# Reading the interface between a minibinder and cytidine deaminase

The target is cytidine deaminase from Acidimicrobiia: MNIDVAIERAVELATAARSDSYAPYSGFNMGAGLVGMNGEEIRGVLIENVSLGLAMCSERVALFTAVVEKVRPRVLALCSKRTGTDLTYPCGACLQVALEIGGPELTIVAVDPDGDRQVVSLDSLLPEGPHRKSPNSTE

The starting minibinder is: GRLREAVRRLREEAEHFGGFEQMILITFLKLFEDAPDEEEARRRLRLFLRHNAGYGRFVSREVRDLMLRFLRENGFDAEEFERRFFQ

Structure prediction before any mutation:
């Protein structure tokens, strides 16, 4: 599968999944779309809990499902409302899960509900200096 | 009334925070927004604290200050909330 096709499918999955969030406490909607190396399609949604620490972000639902289904992640898209003017990326905890399951070359797509998006590699989102790789090849 | 206006202002402030902290603020304000009276709001706040003791350690000082100010200004026990949620 062409990477651009995989990205578009992941965005479609994330966008469609968003409204299926289980978010009775906040009403916040988040969807994830994961496309595997063999074109497998996996979705995730935000799943809240009355105990906030048990809530599960949409991208982790998709990543854990990939482990269970033996799917090697290639693209992971997250669809959520913006924070101010900025697209919403996975938080640090979810980035660590994505690193563990998908590796540093996993393609991450942040997309808003209107379809605006940005595509990056997972390793470009890592905040730590000690784990710095060479400048990302996006140049 | 006053509480409804305070909830509206807090919801507007929540829009300036990232997803995690915004979700916490929205979850918090809904304890009061949908309560038919103050006794039910207090009951919901007690349940929230029971289920979320210590969880506030993961939020910013700005979110902490907003939540405590809201409670203080609207007649809820901010000192207990600070101790149980943010400790």
């Amino acid at each position: 599968m062409n990477i651009d096709v995989a990205i578009e499918r992941a965005v479609e999955l994330a966008t469609a999944a968003r409204s299926d969030s289980y978010a009775p406490y906040s009403g916040f909607n988040m969807g994830a779309g994961l496309v595997g190396m063999n074109g497998e399609e996996i979705r995730g949604v935000l799943i809240e809990n009355v105990s906030l620490g048990l809530a599960m972000c949409s991208e982790r639902v998709a990543l854990f499902t990939a482990v269970v289904e033996k799917v090697r992640p290639r693209v992971l898209a997250l669809c959520s409302k913006r924070t101010g003017t900025d697209l919403t990326y996975p938080c640090g905890a979810c980035l660590q899960v994505a690193l563990e399951i998908g590796g540093p070359e996993l393609t991450i797509v942040a997309v808003d509900p209107d379809g605006d998006r940005q595509v990056v590699s997972l390793d470009s989102l890592l905040p730590e200096g000690p784990h710095r790789k060479s400048p990302n090849s996006t140049e | 009334g006053r509480l409804r206006e305070a909830v509206r202002r807090l919801r507007e402030e929540a829009e300036h925070f990232g997803g995690f902290e915004q979700m916490i603020l929205i979850t918090f304000l809904k304890l009061f927004e949908d309560a038919p009276d103050e006794e039910e709001a207090r009951r919901r706040l007690r349940l929230f604290l029971r289920h979320n003791a210590g969880y506030g350690r993961f939020v910013s000082r700005e979110v902490r200050d907003l939540m405590l100010r809201f409670l203080r200004e609207n007649g809820f026990d901010a000192e207990e909330f600070e101790r149980r949620f943010f400790q």

Every structure and effect described here is a prediction, and none rests on measured binding.

## The contacts around target Y25, F28 and L52

What do G19M and I26Y do to the starting binder? They are predicted to be harmless but no help, so the parent, the best design so far, stays the same. In binder helix 2, M19 reaches target F28, M30 and T88, where glycine only grazed the surface, and Y26 adds target F28 to its contact with S26. Binder M23 and K30 let go of target M30 and S26, respectively, which may offset those gains.

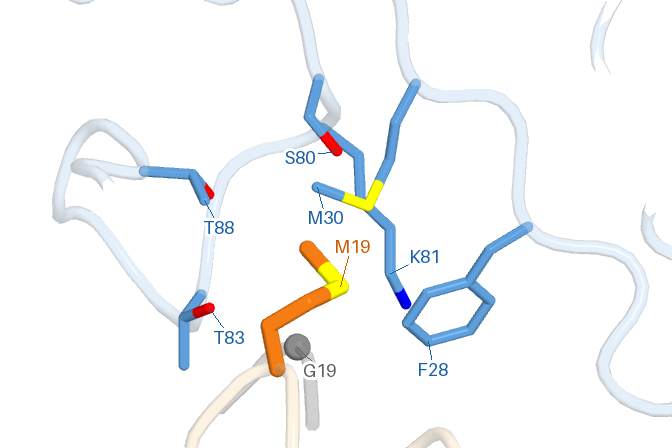
G19M near target F28, M30 and T88, with the old side chain in gray, the new one in orange and target residues in blue. In every panel, a dashed line is a polar contact in that particular model; a bond that most other predictions lack is treated as absent in the text.

How does the binder take T27L with N52K? The pair is computed to be strongly unfavorable, and the variant cannot be placed reliably on the target. In the parent, binder T27 rests on target Y25, while binder N52 hydrogen-bonds to the backbone of target V50 and L52. A long, charged lysine may be a poor substitute for that short amide, though either substitution could be responsible.

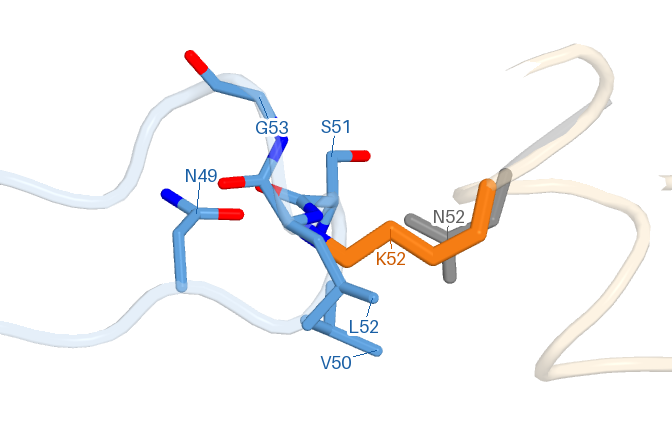
N52K beside target V50, S51 and L52, with the variant laid onto the parent's pose.

What about E15R, T27H, K30R and Y55L together? The calculation heavily disfavors them and again finds no trustworthy arrangement. They alter the binder's footing on target Y25 and S26, through positions 27 and 30, and on target L52 and G53, through position 55. The blame cannot be divided among them.

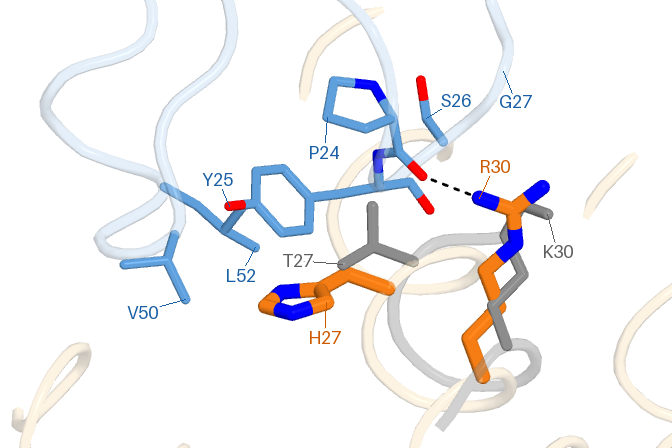
K30R and T27H near target P24, Y25, S26 and L52.

What follows from E15G and K30I? They are predicted to be very harmful, leaving the binder's placement uncertain. The parent's E15 only skims target K81 and G84, whereas its K30 lies against target Y25 and S26. Glycine may loosen helix 1, and branched isoleucine may fit this exposed patch less well than flexible lysine.

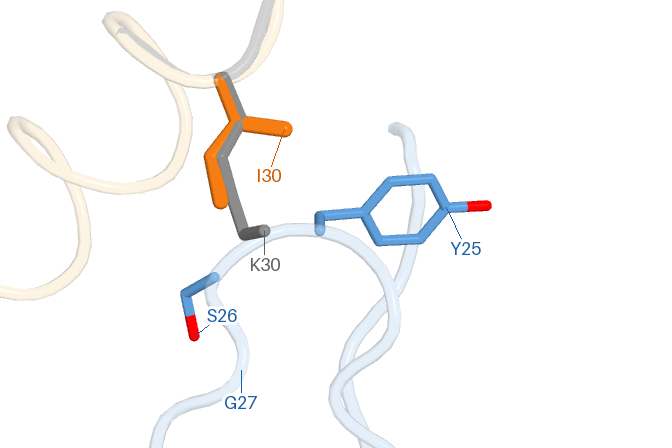
K30I near target Y25, S26 and G27, with the variant superimposed on the parent's pose.

And if I26Y is paired with G19A? The modelled interaction gets stronger, and this variant becomes the parent. Binder A19 and Y26 both settle against target F28, although binder M23 and K30 give up the same contacts as in the first variant. The two variants differ only at position 19, so alanine is preferred to methionine alongside Y26, despite touching less of the target. A compact, helix-friendly residue may be all this spot needs.

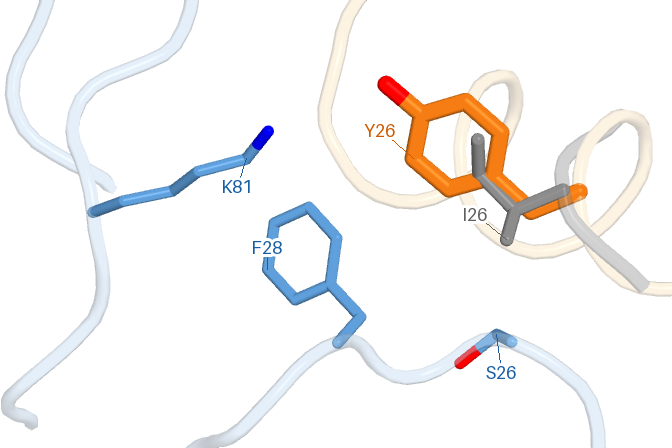
I26Y beside target S26, F28 and K81.

## From target K81 and D86 across to E48

How do E15V and F85M fare on this parent? They are computed to be unfavorable. Binder V15 only brushes target T83, G84 and D86, and M85 gives up the contact that phenylalanine made with target L52. Binder H16 and A19 gain hydrogen bonds to target D86 and Y89, respectively, but A19 moves from target F28 to M30 and binder Q22 loses its bond to target K81. The new bonds apparently do not cover the losses.

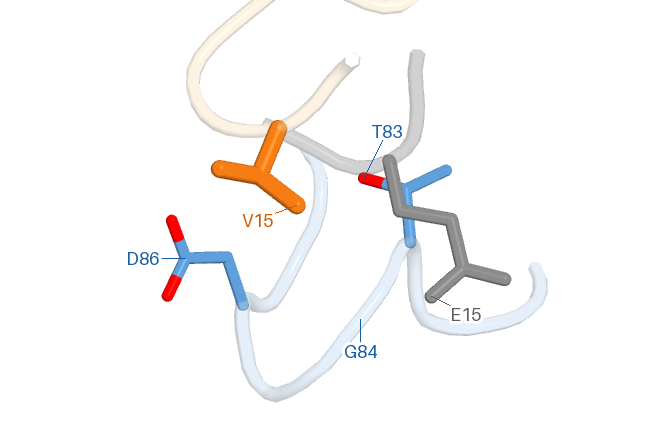
E15V near target T83, G84 and D86, with the old binder laid onto the new pose.

What is the effect of F17W with Y26K? The modelled interaction gets weaker. Binder residue 17 hardly meets target T83 with either ring. Binder K26 keeps target S26 but loses F28, and binder Q22 no longer bonds to target K81. Lost aromatic packing is a plausible cause, as is a positive charge near that target lysine.

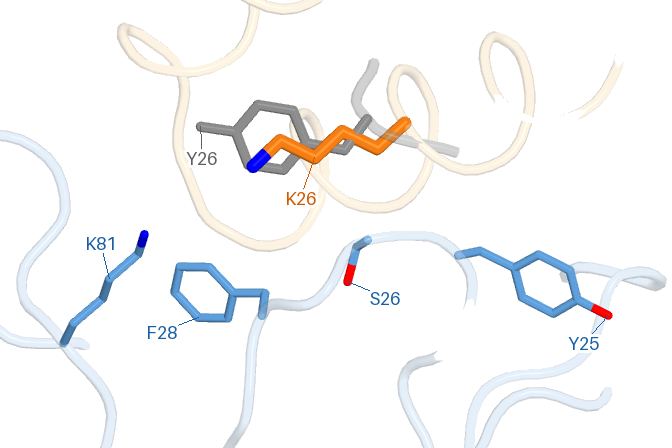
Y26K among target Y25, S26, F28 and K81.

Where do M23R and K30P lead? The pair is disfavored by the calculation. Binder R23 retains target S26 and F28, adds L46 and forms a salt bridge with target E48. Binder P30, however, loses lysine's light touch on target P24 and Y25. Proline lacks the backbone NH that a helix relies on, so it may mask any benefit from the arginine.

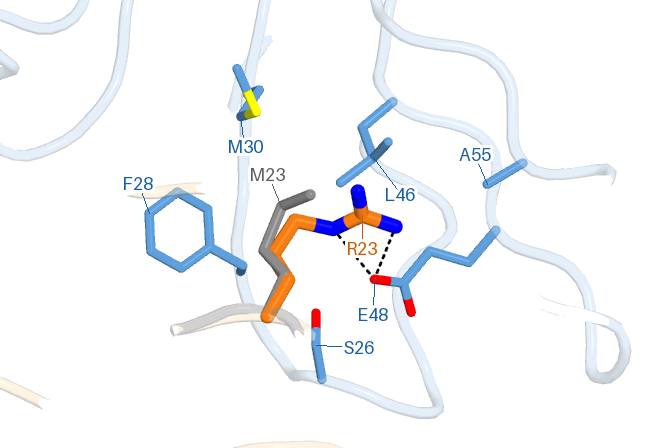
M23R with target S26, F28, L46 and E48.

What happens with G18S, Q22L, Y26L and T27N at once? The modelled interaction gets much weaker. Binder L22 stays on target F28 but cannot make glutamine's hydrogen bond to target K81, and binder L26 loses F28. These losses may outweigh the new contact of binder N27 with target L52 and a backbone bond from binder F17 to target T83. Binder S18, like glycine, only grazes T83.

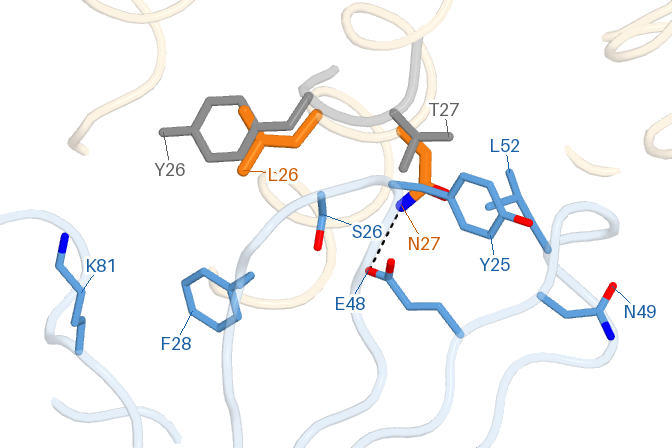
T27N and Y26L near target Y25, S26, F28 and L52.

How does the calculation judge A19E with N52G? It strongly disfavors them, and no dependable complex emerges. Glutamate puts a charge where binder A19 met the nonpolar ring of target F28, while glycine removes the binder side chain beside target V50 and L52. Both variants that replace binder N52 end this way, which suggests its hydrogen bonds matter, though neither isolates it.

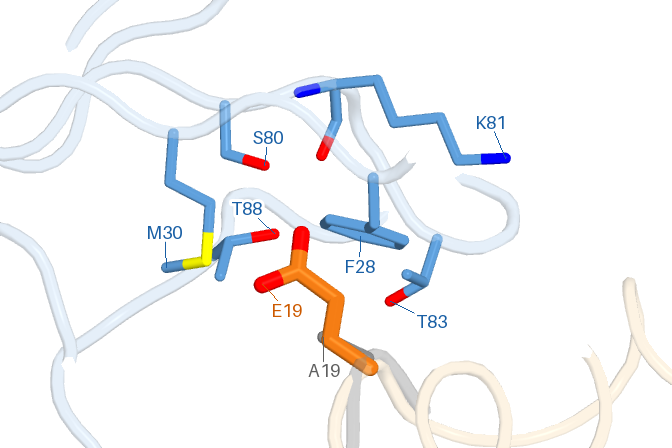
A19E near target F28, M30 and T88, with the variant placed in the parent's pose.

## The rim of the interface and beyond

What comes of H16R and F20Q? They are predicted to be helpful, and both are carried forward. Neither original residue holds the target steadily; afterward binder R16 just reaches target G84, and Q20 still has no lasting partner. Farther along helix 2, binder T27 gains a hydrogen bond to the backbone of target Y25, and K30 regains target S26. The benefit may be indirect, through the seating of that helix.

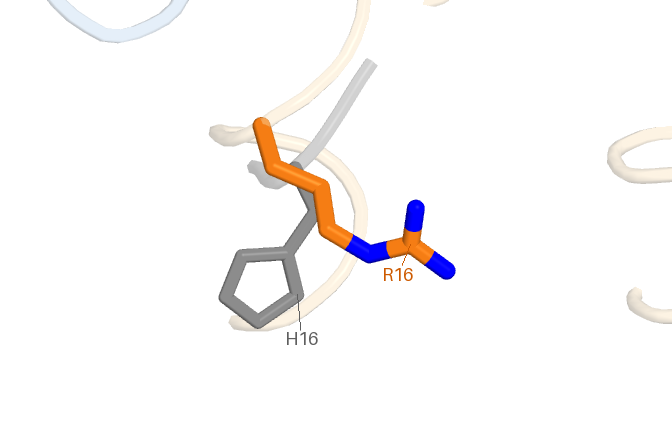
H16R, with no target residue close enough to be drawn.

What about V7I, E38R, L47E and R64Q? The set is computed to be favorable and joins the parent. None of these binder positions has a steady target contact before or after, and the hydrogen bonds from binder Q22 to target K81 and from binder T27 to target Y25 disappear. The contacts do not explain this result.

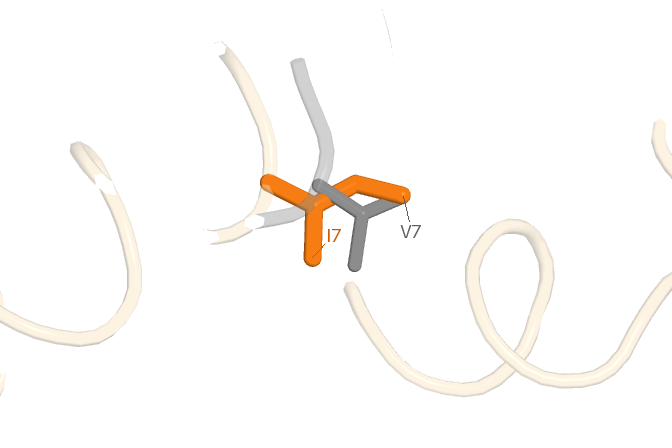
V7I, with no target residue near enough to appear.

## Target F28 and the stretch from K81 to C91

How do Q22W and Y26T compare with the parent? They are computed to be neutral and are not kept. Binder W22 spreads over target S26, F28, K81 and T83, but forfeits glutamine's bond to the backbone of target R82. Binder T26 keeps only target S26, losing tyrosine's contact with F28 and its hydrogen bond to K81. With other contacts also shifting, a ring gained at 22 may roughly compensate for one lost a helical turn away.

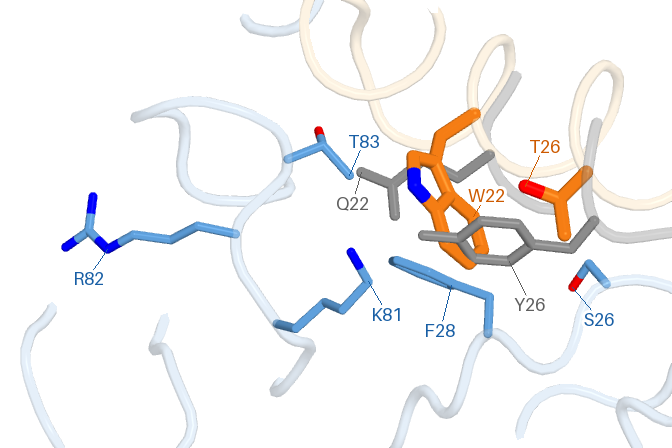
Q22W and Y26T beside target S26, F28, K81, R82 and T83.

What do E15H and K30T bring? They are predicted to be very harmful. Binder H15 keeps the backbone bond to target G84 but loses glutamate's salt bridge to target K81. Binder T30 exchanges packing against target Y25 and S26 for a hydrogen bond to the Y25 backbone. The lost charge pair and shorter side chain may both matter, and binder Q22 also loses its bond to target R82.

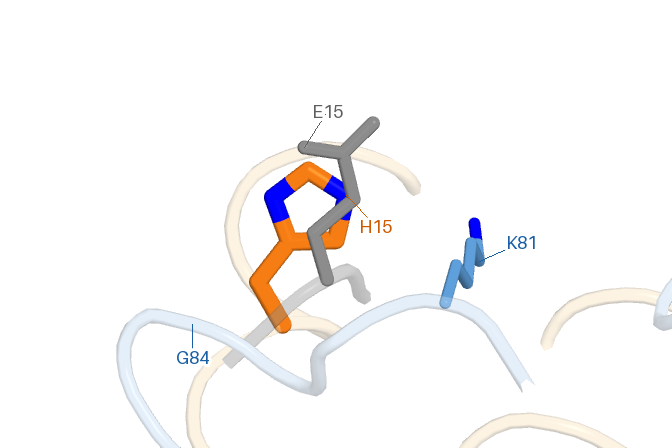
E15H next to target K81 and G84.

And F17Y together with Q22E? This variant is disfavored by the calculation. Binder Y17 remains marginal at target T83, while binder E22 keeps target F28, bonds to T83 instead of R82 and forms a salt bridge with K81. Meanwhile binder E15 and Y26 lose their links to that same lysine. The new salt bridge seems to displace existing partners.

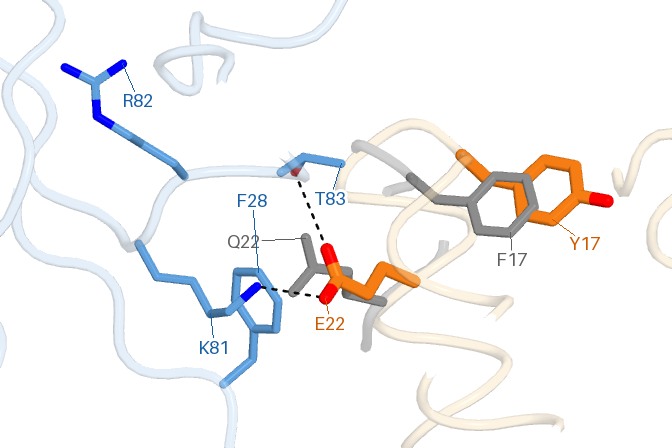
Q22E and F17Y near target F28, K81, R82 and T83.

What results when A19S and F48Y each add a hydroxyl? The modelled interaction gets much weaker. Binder S19 only skims target F28, and binder Q22 leaves F28 and trades its bond to target R82 for one to K81. Binder Y48 still rests on target L52. Either hydroxyl may be costly against a nonpolar neighbor, although most of the visible rearrangement is in helix 2.

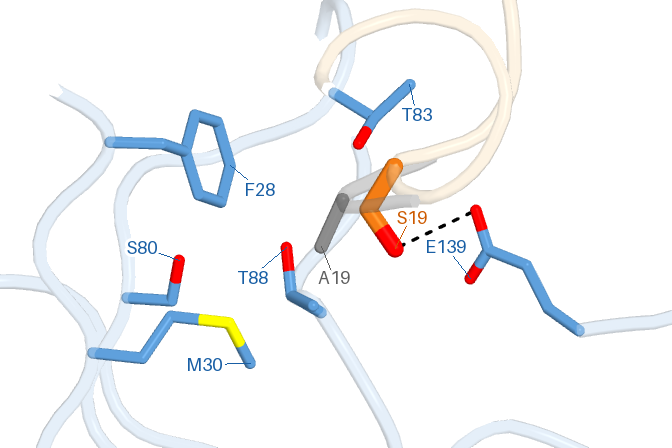
A19S near target F28, M30, T83 and T88.

How does the parent respond to G18H and I24V? The pair is favored by the calculation and is kept. Where glycine merely brushed target T83, binder H18 lies against target T88 and C91 and hydrogen-bonds to the backbone of Y89. Binder V24, though smaller than isoleucine, sits more firmly on target L52, which binder T27 now reaches too. Both patches gain contact, so neither substitution can take sole credit.

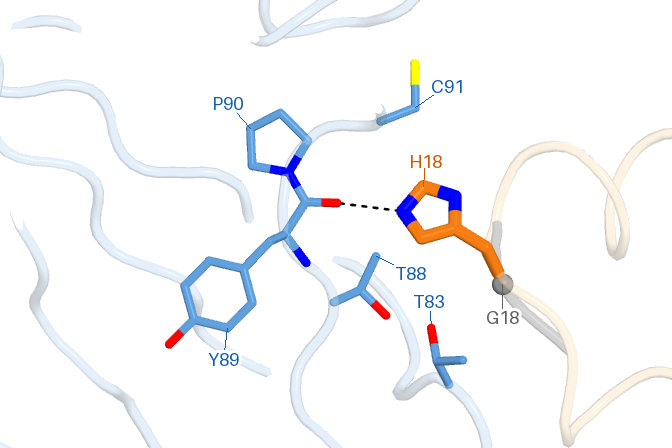
G18H beside target T88, Y89, P90 and C91.

## The interface as a whole

The best design carries V7I, H16R, G18H, G19A, F20Q, I24V, I26Y, E38R, L47E and R64Q, and its modelled interaction is far stronger than that of the starting binder.

Its sequence is: GRLREAIRRLREEAERFHAQEQMVLYTFLKLFEDAPDREEARRRLREFLRHNAGYGRFVSREVQDLMLRFLRENGFDAEEFERRFFQ

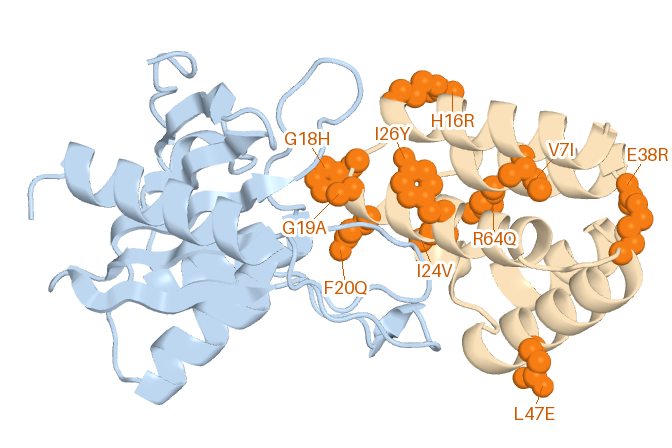
The final complex, with the target in pale blue, the binder in pale orange and side chains that differ from the start as orange spheres.

What, then, does this target want? The predictions favor surrounding target F28 with a small nonpolar A19, the flexible Q22 and M23, and an aromatic Y26. Target L52 takes nonpolar packing from binder V24, F48 and Y55, while binder H51 and N52 supply hydrogen bonds along target V50 to L52. Target Y25 and S26 are met by binder K30, with a compact T27 also on Y25. At the rim, the best design has binder E15 by target G84 and a hydrogen-bonding ring, H18, along target T88 to C91.

The predictions argue against variants that replace binder T27, K30 or N52, put a polar or charged residue at 19, insert proline into helix 2, or add a competing partner for target K81. Those substitutions always come with others, so each warning is an inference. Across the variants, the calculation tends to favor keeping the packing on target F28 and L52, and a new hydrogen bond or salt bridge has to be weighed against whatever it displaces.